# Side-chain changes in a minibinder against a beetle clock-controlled protein

The starting design is a 63-residue minibinder that lays two helices against the circadian clock-controlled protein-like protein of *Henosepilachna vigintioctopunctata*.

Target sequence: MFTLKNVFVIFAISTNCVFSKDLPEYLKNLTCSKSQKDFEDCFVRNGNKAIPLVVRGDPDYNIPKLNPMEIPFVELISTPNLSVNLTNVKIRGLENMKLQKAKLLIEESRYTHWLKGENIIVEGEYVANGQIMIMPIKGKGRFTTNLKNGEYEITSLTETYEKDGELHWKILRSSIKYSFERITFNFENLFDGNKELGDKVNEFLNENWDILLVDFGPGITDIILKIYRTIFDAFCTQVPQKYIFLD

Starting design: NIIKDLREYLKKEQKELREMFARLDNAEEFDIELWLEYSRRVGNFATGSILLGIMEFLDKKAQ

In silico complex, binder last:
Amino acid sequence: MFTLKNVFVIFAISTNCVFSKDLPEYLKNLTCSKSQKDFEDCFVRNGNKAIPLVVRGDPDYNIPKLNPMEIPFVELISTPNLSVNLTNVKIRGLENMKLQKAKLLIEESRYTHWLKGENIIVEGEYVANGQIMIMPIKGKGRFTTNLKNGEYEITSLTETYEKDGELHWKILRSSIKYSFERITFNFENLFDGNKELGDKVNEFLNENWDILLVDFGPGITDIILKIYRTIFDAFCTQVPQKYIFLD
Amino acid sequence: NIIKDLREYLKKEQKELREMFARLDNAEEFDIELWLEYSRRVGNFATGSILLGIMEFLDKKAQ
Repeated sequence: MFTLKNVFVIFAISTNCVFSKDLPEYLKNLTCSKSQKDFEDCFVRNGNKAIPLVVRGDPDYNIPKLNPMEIPFVELISTPNLSVNLTNVKIRGLENMKLQKAKLLIEESRYTHWLKGENIIVEGEYVANGQIMIMPIKGKGRFTTNLKNGEYEITSLTETYEKDGELHWKILRSSIKYSFERITFNFENLFDGNKELGDKVNEFLNENWDILLVDFGPGITDIILKIYRTIFDAFCTQVPQKYIFLD
Repeated sequence: NIIKDLREYLKKEQKELREMFARLDNAEEFDIELWLEYSRRVGNFATGSILLGIMEFLDKKAQ
């Protein structure tokens, strides 16, 4: 009696972690058939319905909450004369991203997505260190950046791999092109709180944001691709291709 | 005067940098030489613009 009871208890084993997952319930009705005539348009329509749902996060798929998305550290600028590092970064407005177009070249394993964000707000803490001649340029405080009507073209090359008897995607590389209607900056406490000098720097950034993209563009690219890969890898590692694009 | 001359130089540089950026943005292939030159000039432009701001602040305080 004693031994049999303990054997039954020990024999309860879960096998859920062995199998690949289907899409989460909130995405199952948002799939498209890769053979349908309007496949790319279907992907855009259903993608726009999916974006706000995915941005809420999903622990079962290792998708963090993305409204706001939190990034512990970003190296925004790193030149011999100036360093700007960001910490405790929060990105707001990702739930309002719109997919404009998709080019889904399945046979070439190449996928291009065109996205638009009307108002993305990036905020956090910054540390700036630099020097012009004998004058130190220092600042430490809060920052806020607004990205108005950003347009993003993300091209990814993928490959197929086998996991647990099922075919999955992984990204080999991605590239991004972006443009903005306007970027605005507000860095608090520049020049140890000298308002006149601090205002001059913020004014310069706001008048010349487009020229300055060469300096902070790589940081922007890294953030956007990190967001994109976080979502892609979370789903595609766990969900076989057959559940994402239907026949 | 020095402040005026720097301001005029930076205004001209701003226009030229916007023209160079448009060339980079419209290029079908990445032009690393043009990009490197643009990046160097942007750095100088940013430094000069901050320096102008400091010079203007100091000139105002001297009055």

The binder's first helix sets Q14, L17 and R18 against the target's helical stretch from E207 to I211. Its second helix runs from the target's V214, past F204, to E196 and L197, and also touches the target's strand residues I132, M135 and I137. Throughout, residues numbered up to 63 are the binder's, and higher numbers are the target's.

All structures, and all gains, losses and ties in binding, are computed estimates rather than measurements.

## Trial 1: F57Y

Once F57Y is introduced, the design is predicted to bind more tightly than the start. In the second helix, F57 rests against the target's E196 and L197. Tyrosine preserves that packing and also touches the loop residue N194, forming a hydrogen bond with it. This polar anchor probably outweighs the loss of packing between Q14 and I211. The variant becomes the current lead.

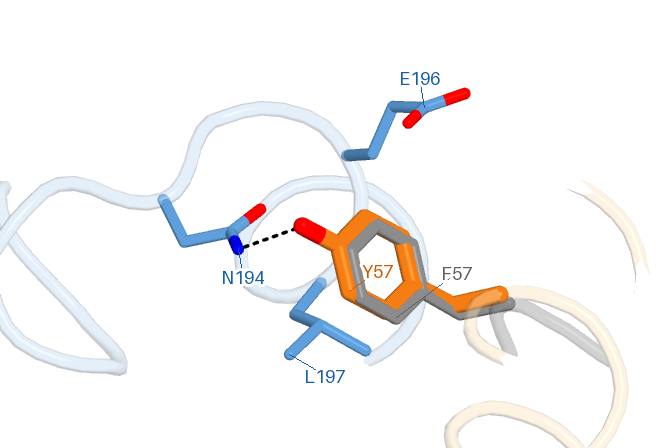
F57Y beside target N194, E196 and L197, with the old side chain gray, the new one orange and the target's residues blue. Here and below, any dashes link polar atoms that lie close in one sampled model; the discussion ignores those that don't recur across predictions.

## Trial 2: G53S

The G53S variant is computed to bind far less strongly than the current lead. G53, in the second helix, only grazes the target's L197 and K200, whereas serine settles against K200. That added contact does not explain the drop, though a hydroxyl may be costly to bury here. Glycine stays.

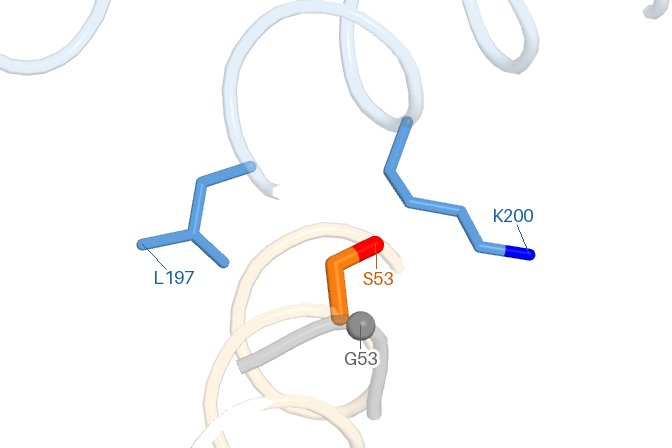
G53S with target L197 and K200.

## Trial 3: R18K

Modeled next is R18K, which appears to impair binding severely. R18 forms a salt bridge with the target's D210, hydrogen-bonds to the backbone of E207 and leans on I211. The lysine variant cannot be placed reliably on the target. Lysine retains the charge but may be unable to reproduce the spread of hydrogen bonds that arginine offers, and R18 is kept.

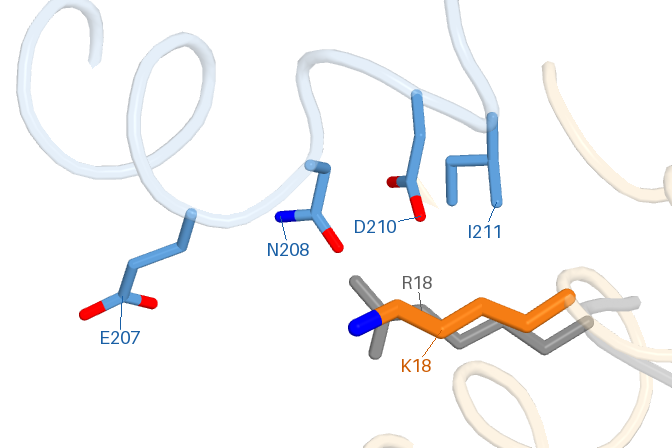
R18K with target E207, N208, D210 and I211.

## Trial 4: I54Y

With I54Y, predicted binding deteriorates relative to the current lead. I54 contacts the target's strand residue M135. Tyrosine reaches both M135 and L197, and the binder's T47 picks up M133. The extra contacts do not account for the result; perhaps the large, polar-tipped ring fits this nonpolar patch less comfortably. The mutation is dropped.

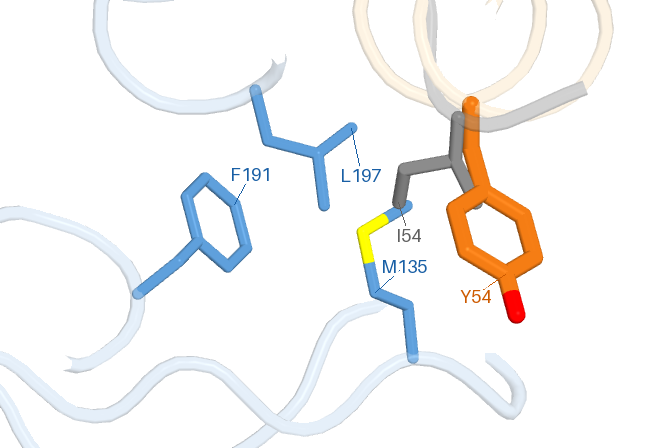
I54Y with target M135, F191 and L197.

## Trial 5: W35F

Once W35F is made, the design becomes a much weaker binder in the prediction. Either ring, early in the second helix, lies against the target's V214. Far away, Y57 loses its packing with N194, but so small a change leaves the size of the decline unexplained. W35 remains.

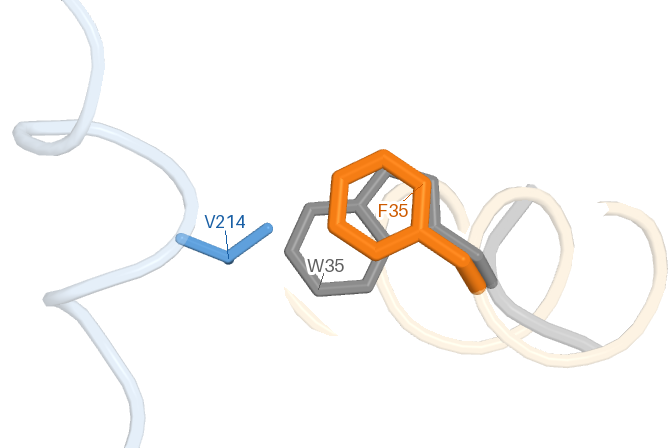
W35F with target V214.

## Trial 6: F45Y/I54L

The F45Y/I54L variant is expected to bind far more weakly than the current lead. F45 sits mid-interface among the target's F204, N208 and I211, while I54 meets M135. No dependable bound arrangement emerges for the variant. A buried hydroxyl at 45 or altered branching at 54 could be responsible, but the two cannot be separated, and neither is kept.

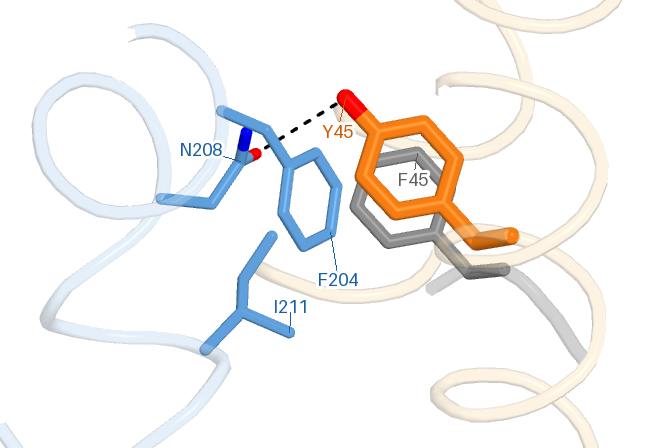
F45Y with target F204, N208 and I211.

## Trial 7: Y38R

When Y38R is modeled, it appears to weaken binding greatly. Y38, in the second helix, covers the target's V214 and hydrogen-bonds to the backbone of I211. With arginine, the binder's placement is uncertain. A flexible, charged chain probably substitutes poorly for a rigid ring that both packs and positions a hydroxyl. The current lead stands.

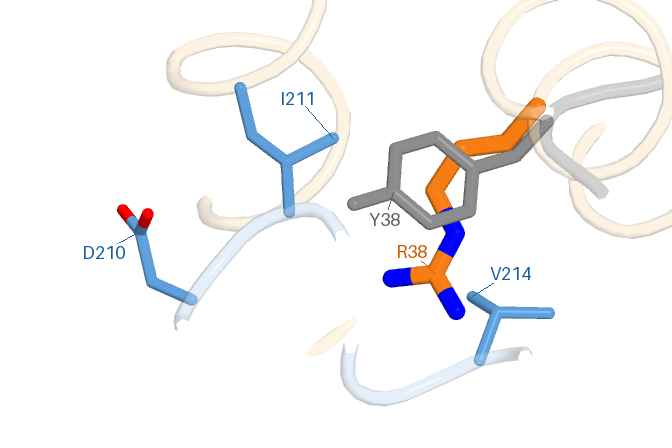
Y38R with target D210, I211 and V214.

## Trial 8: Q14R

For Q14R, computed binding falls far below that of the current lead. Q14 hydrogen-bonds to the target's N208, and the variant yields no trustworthy complex for comparison. The neutral amide may suit the spacing to N208 better than a longer, charged group, and glutamine is retained.

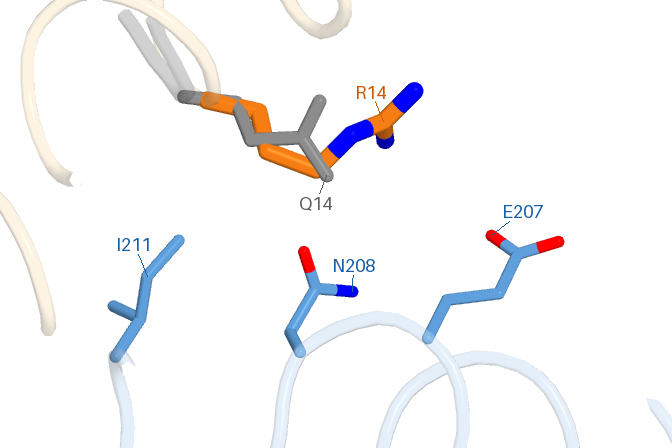
Q14R with target E207, N208 and I211.

## Trial 9: E56Y

Introducing E56Y makes for a far weaker predicted binder. E56, late in the second helix, forms a salt bridge with the target's K200. Tyrosine cannot supply that charge, and its own contacts are unknown because the variant is not reliably positioned. Either lost charge or added bulk could matter. E56 stays.

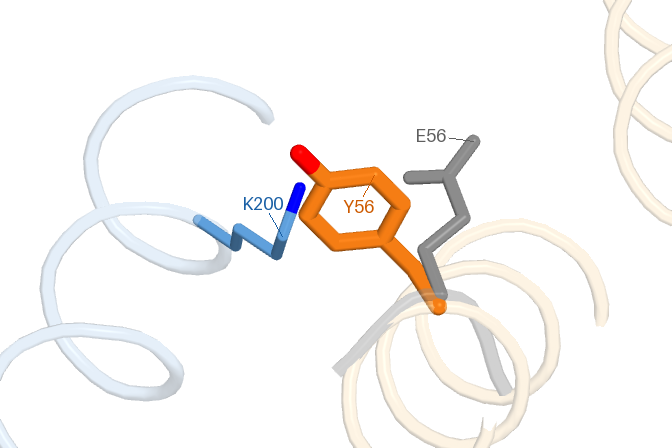
E56Y, laid onto the earlier design's pose, with target K200.

## Trial 10: R18K/A46V

The R18K/A46V variant is predicted to bind much less strongly than the current lead. K18 maintains the salt bridge to the target's D210 and the contact with I211, but lacks the hydrogen bond to the E207 backbone. V46 touches F204, as alanine does. Since R18K also fares badly alone, it may be enough to explain the loss, leaving the effect of A46V unclear. Both are set aside.

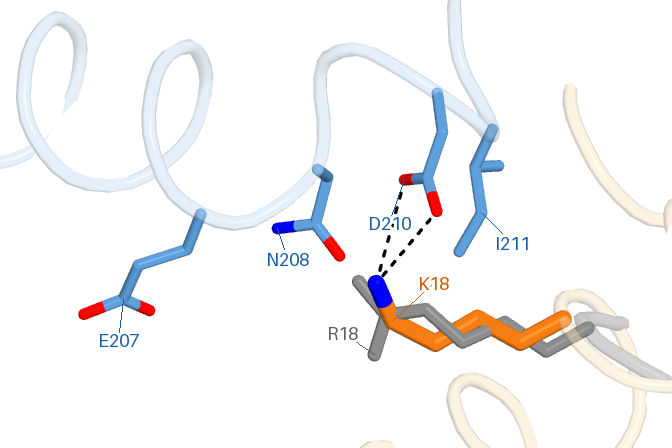
R18K with target E207, N208, D210 and I211.

## Trial 11: F21K/S39K

Modeled here is F21K/S39K, and it appears to enhance binding greatly. In the first helix, F21 has no stable contact with the target, whereas K21 lies against D210. In the second, S39 merely brushes V214, whereas K39 packs against it and forms a salt bridge with D215.

Lysine plausibly suits this acidic stretch because its hydrocarbon stem can cover nonpolar surface while its tip reaches a carboxylate. Neither mutation is tested alone, so the credit belongs to the pair. Both join F57Y in the current lead.

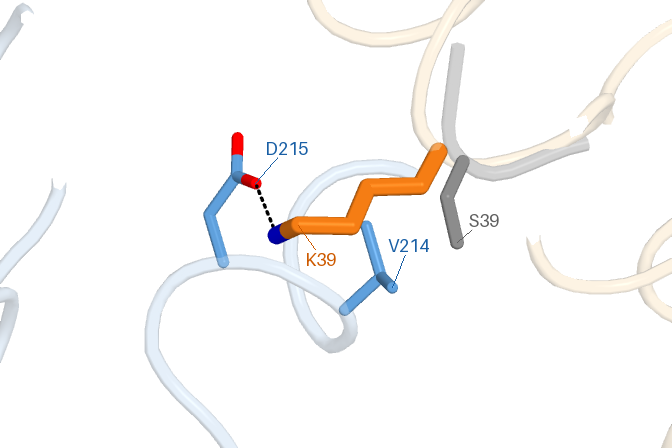
S39K with target V214 and D215.

## Trial 12: R18L/F45L

With R18L/F45L, predicted binding deteriorates sharply, and the variant has no well-defined position on the target. Leucine at 18 cannot make arginine's polar links to E207 and D210, and leucine at 45 offers less surface to F204, N208 and I211. Either change could be costly, and neither is carried forward.

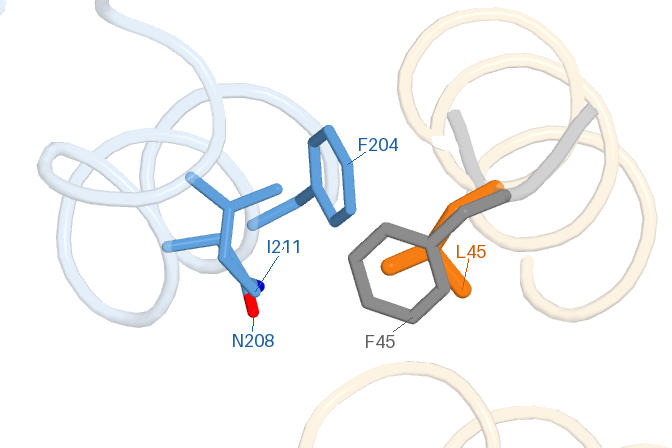
F45L, laid onto the earlier design's pose, with target F204, N208 and I211.

## Trial 13: L17I/S49N

Once L17I/S49N is introduced, the design is expected to bind more weakly than the current lead. Position 17 still meets the target's I211 and position 49 still meets F204, but the binder's F45 loses touch with I211. The reshaped side chains may disturb the central packing, though which one does so is unresolved. L17 and S49 remain.

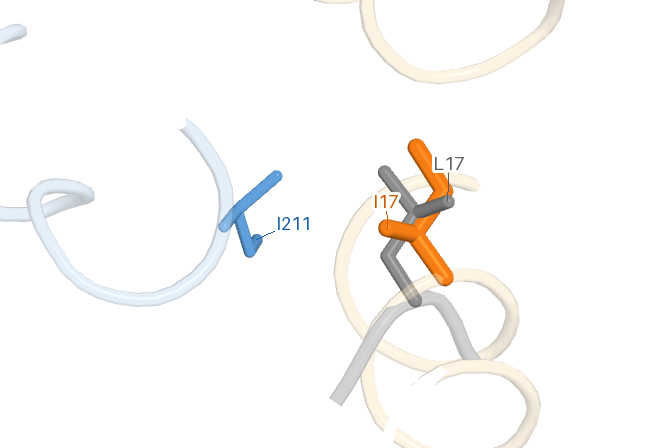
L17I with target I211.

## Trial 14: G53W

The G53W variant is computed to bind less strongly than the current lead. Where glycine hardly reaches the target, tryptophan contacts K200, V201 and F204. Meanwhile F45 parts from I211, and the salt bridge between E56 and K200 disappears. The large ring may gain its contacts by displacing its neighbors, and it is not kept.

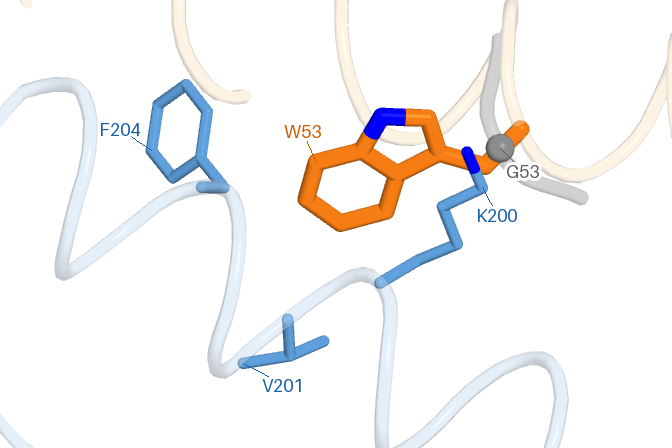
G53W with target K200, V201 and F204.

## Trial 15: G53I

When G53I is modeled, it appears to enhance binding. Isoleucine fills in against the target's K200 and V201, the binder's V42 gains contact with L212, and F45 stays on I211. This space seems to favor a medium-sized nonpolar group over polar serine or bulky tryptophan. The salt bridge from E56 to K200 is lost here too, suggesting that its loss alone does not explain E56Y or G53W. G53I enters the current lead.

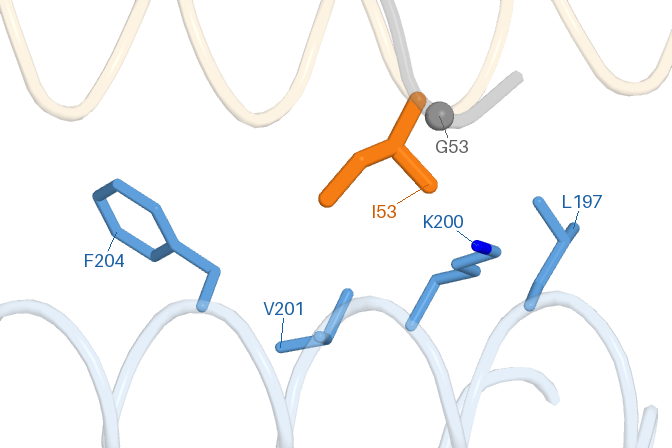
G53I with target L197, K200, V201 and F204.

## Trial 16: W35A

With W35A, predicted binding persists about unchanged from the current lead. Tryptophan rests on the target's V214, while alanine makes no lasting contact. The contacts do not explain why this is tolerated when W35F is not. One possibility is that K39, absent in that earlier trial, now helps cover V214. With no clear gain, W35 stays.

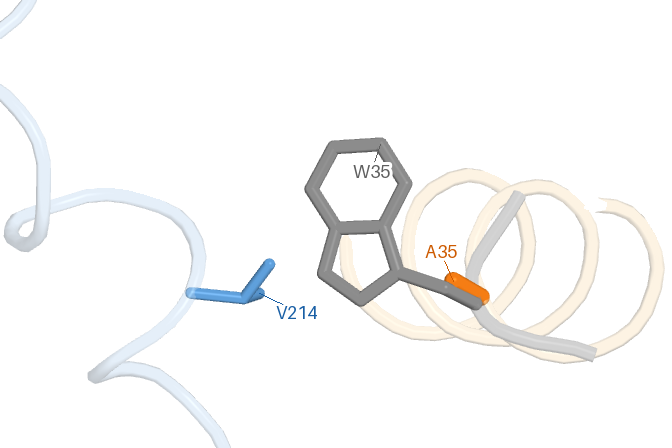
W35A with target V214.

## The final design and what the target favors

The best design of the series carries F21K/S39K/G53I/F57Y. It is predicted to bind far better than the start, with a confidently modeled interface.

Final design: NIIKDLREYLKKEQKELREMKARLDNAEEFDIELWLEYKRRVGNFATGSILLIIMEYLDKKAQ

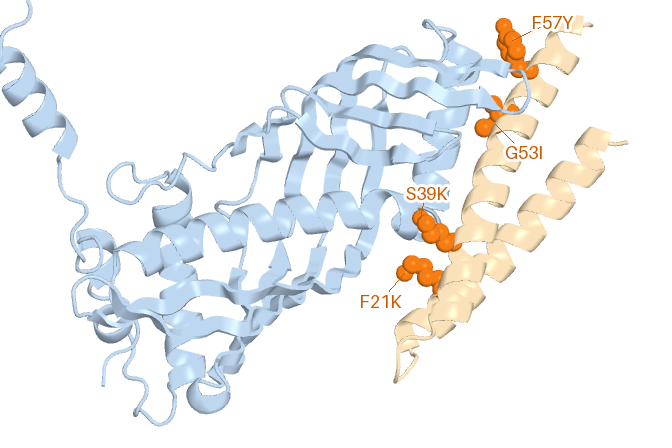
The final complex, with the target pale blue, the binder pale orange and the side chains that differ from the start as orange spheres.

The predictions favor a nonpolar center over the target's F204, I211 and V214, supplied by binder residues including L17, Y38, V42 and F45. Next to it, they favor medium-sized aliphatic side chains, with isoleucine at 53 against K200 and V201 and at 54 against M135.

Around that center, they favor well-matched polar groups: glutamine at 14 for N208, arginine at 18 for E207 and D210, and tyrosines at 38 and 57 for the I211 backbone and N194. Lysines at 21 and 39, taken together, complement the target's D210 and D215.

The predictions disfavor lysine at 18, arginine at 14 or 38, serine or tryptophan at 53, and tyrosine at 54 or 56, as well as the paired changes involving F45 or L17 and S49. Position 35 is less settled, tolerating alanine in the final design but not phenylalanine in an earlier one. Overall, added contacts appear to help when the side chain matches the local space and polarity and leaves the central packing intact.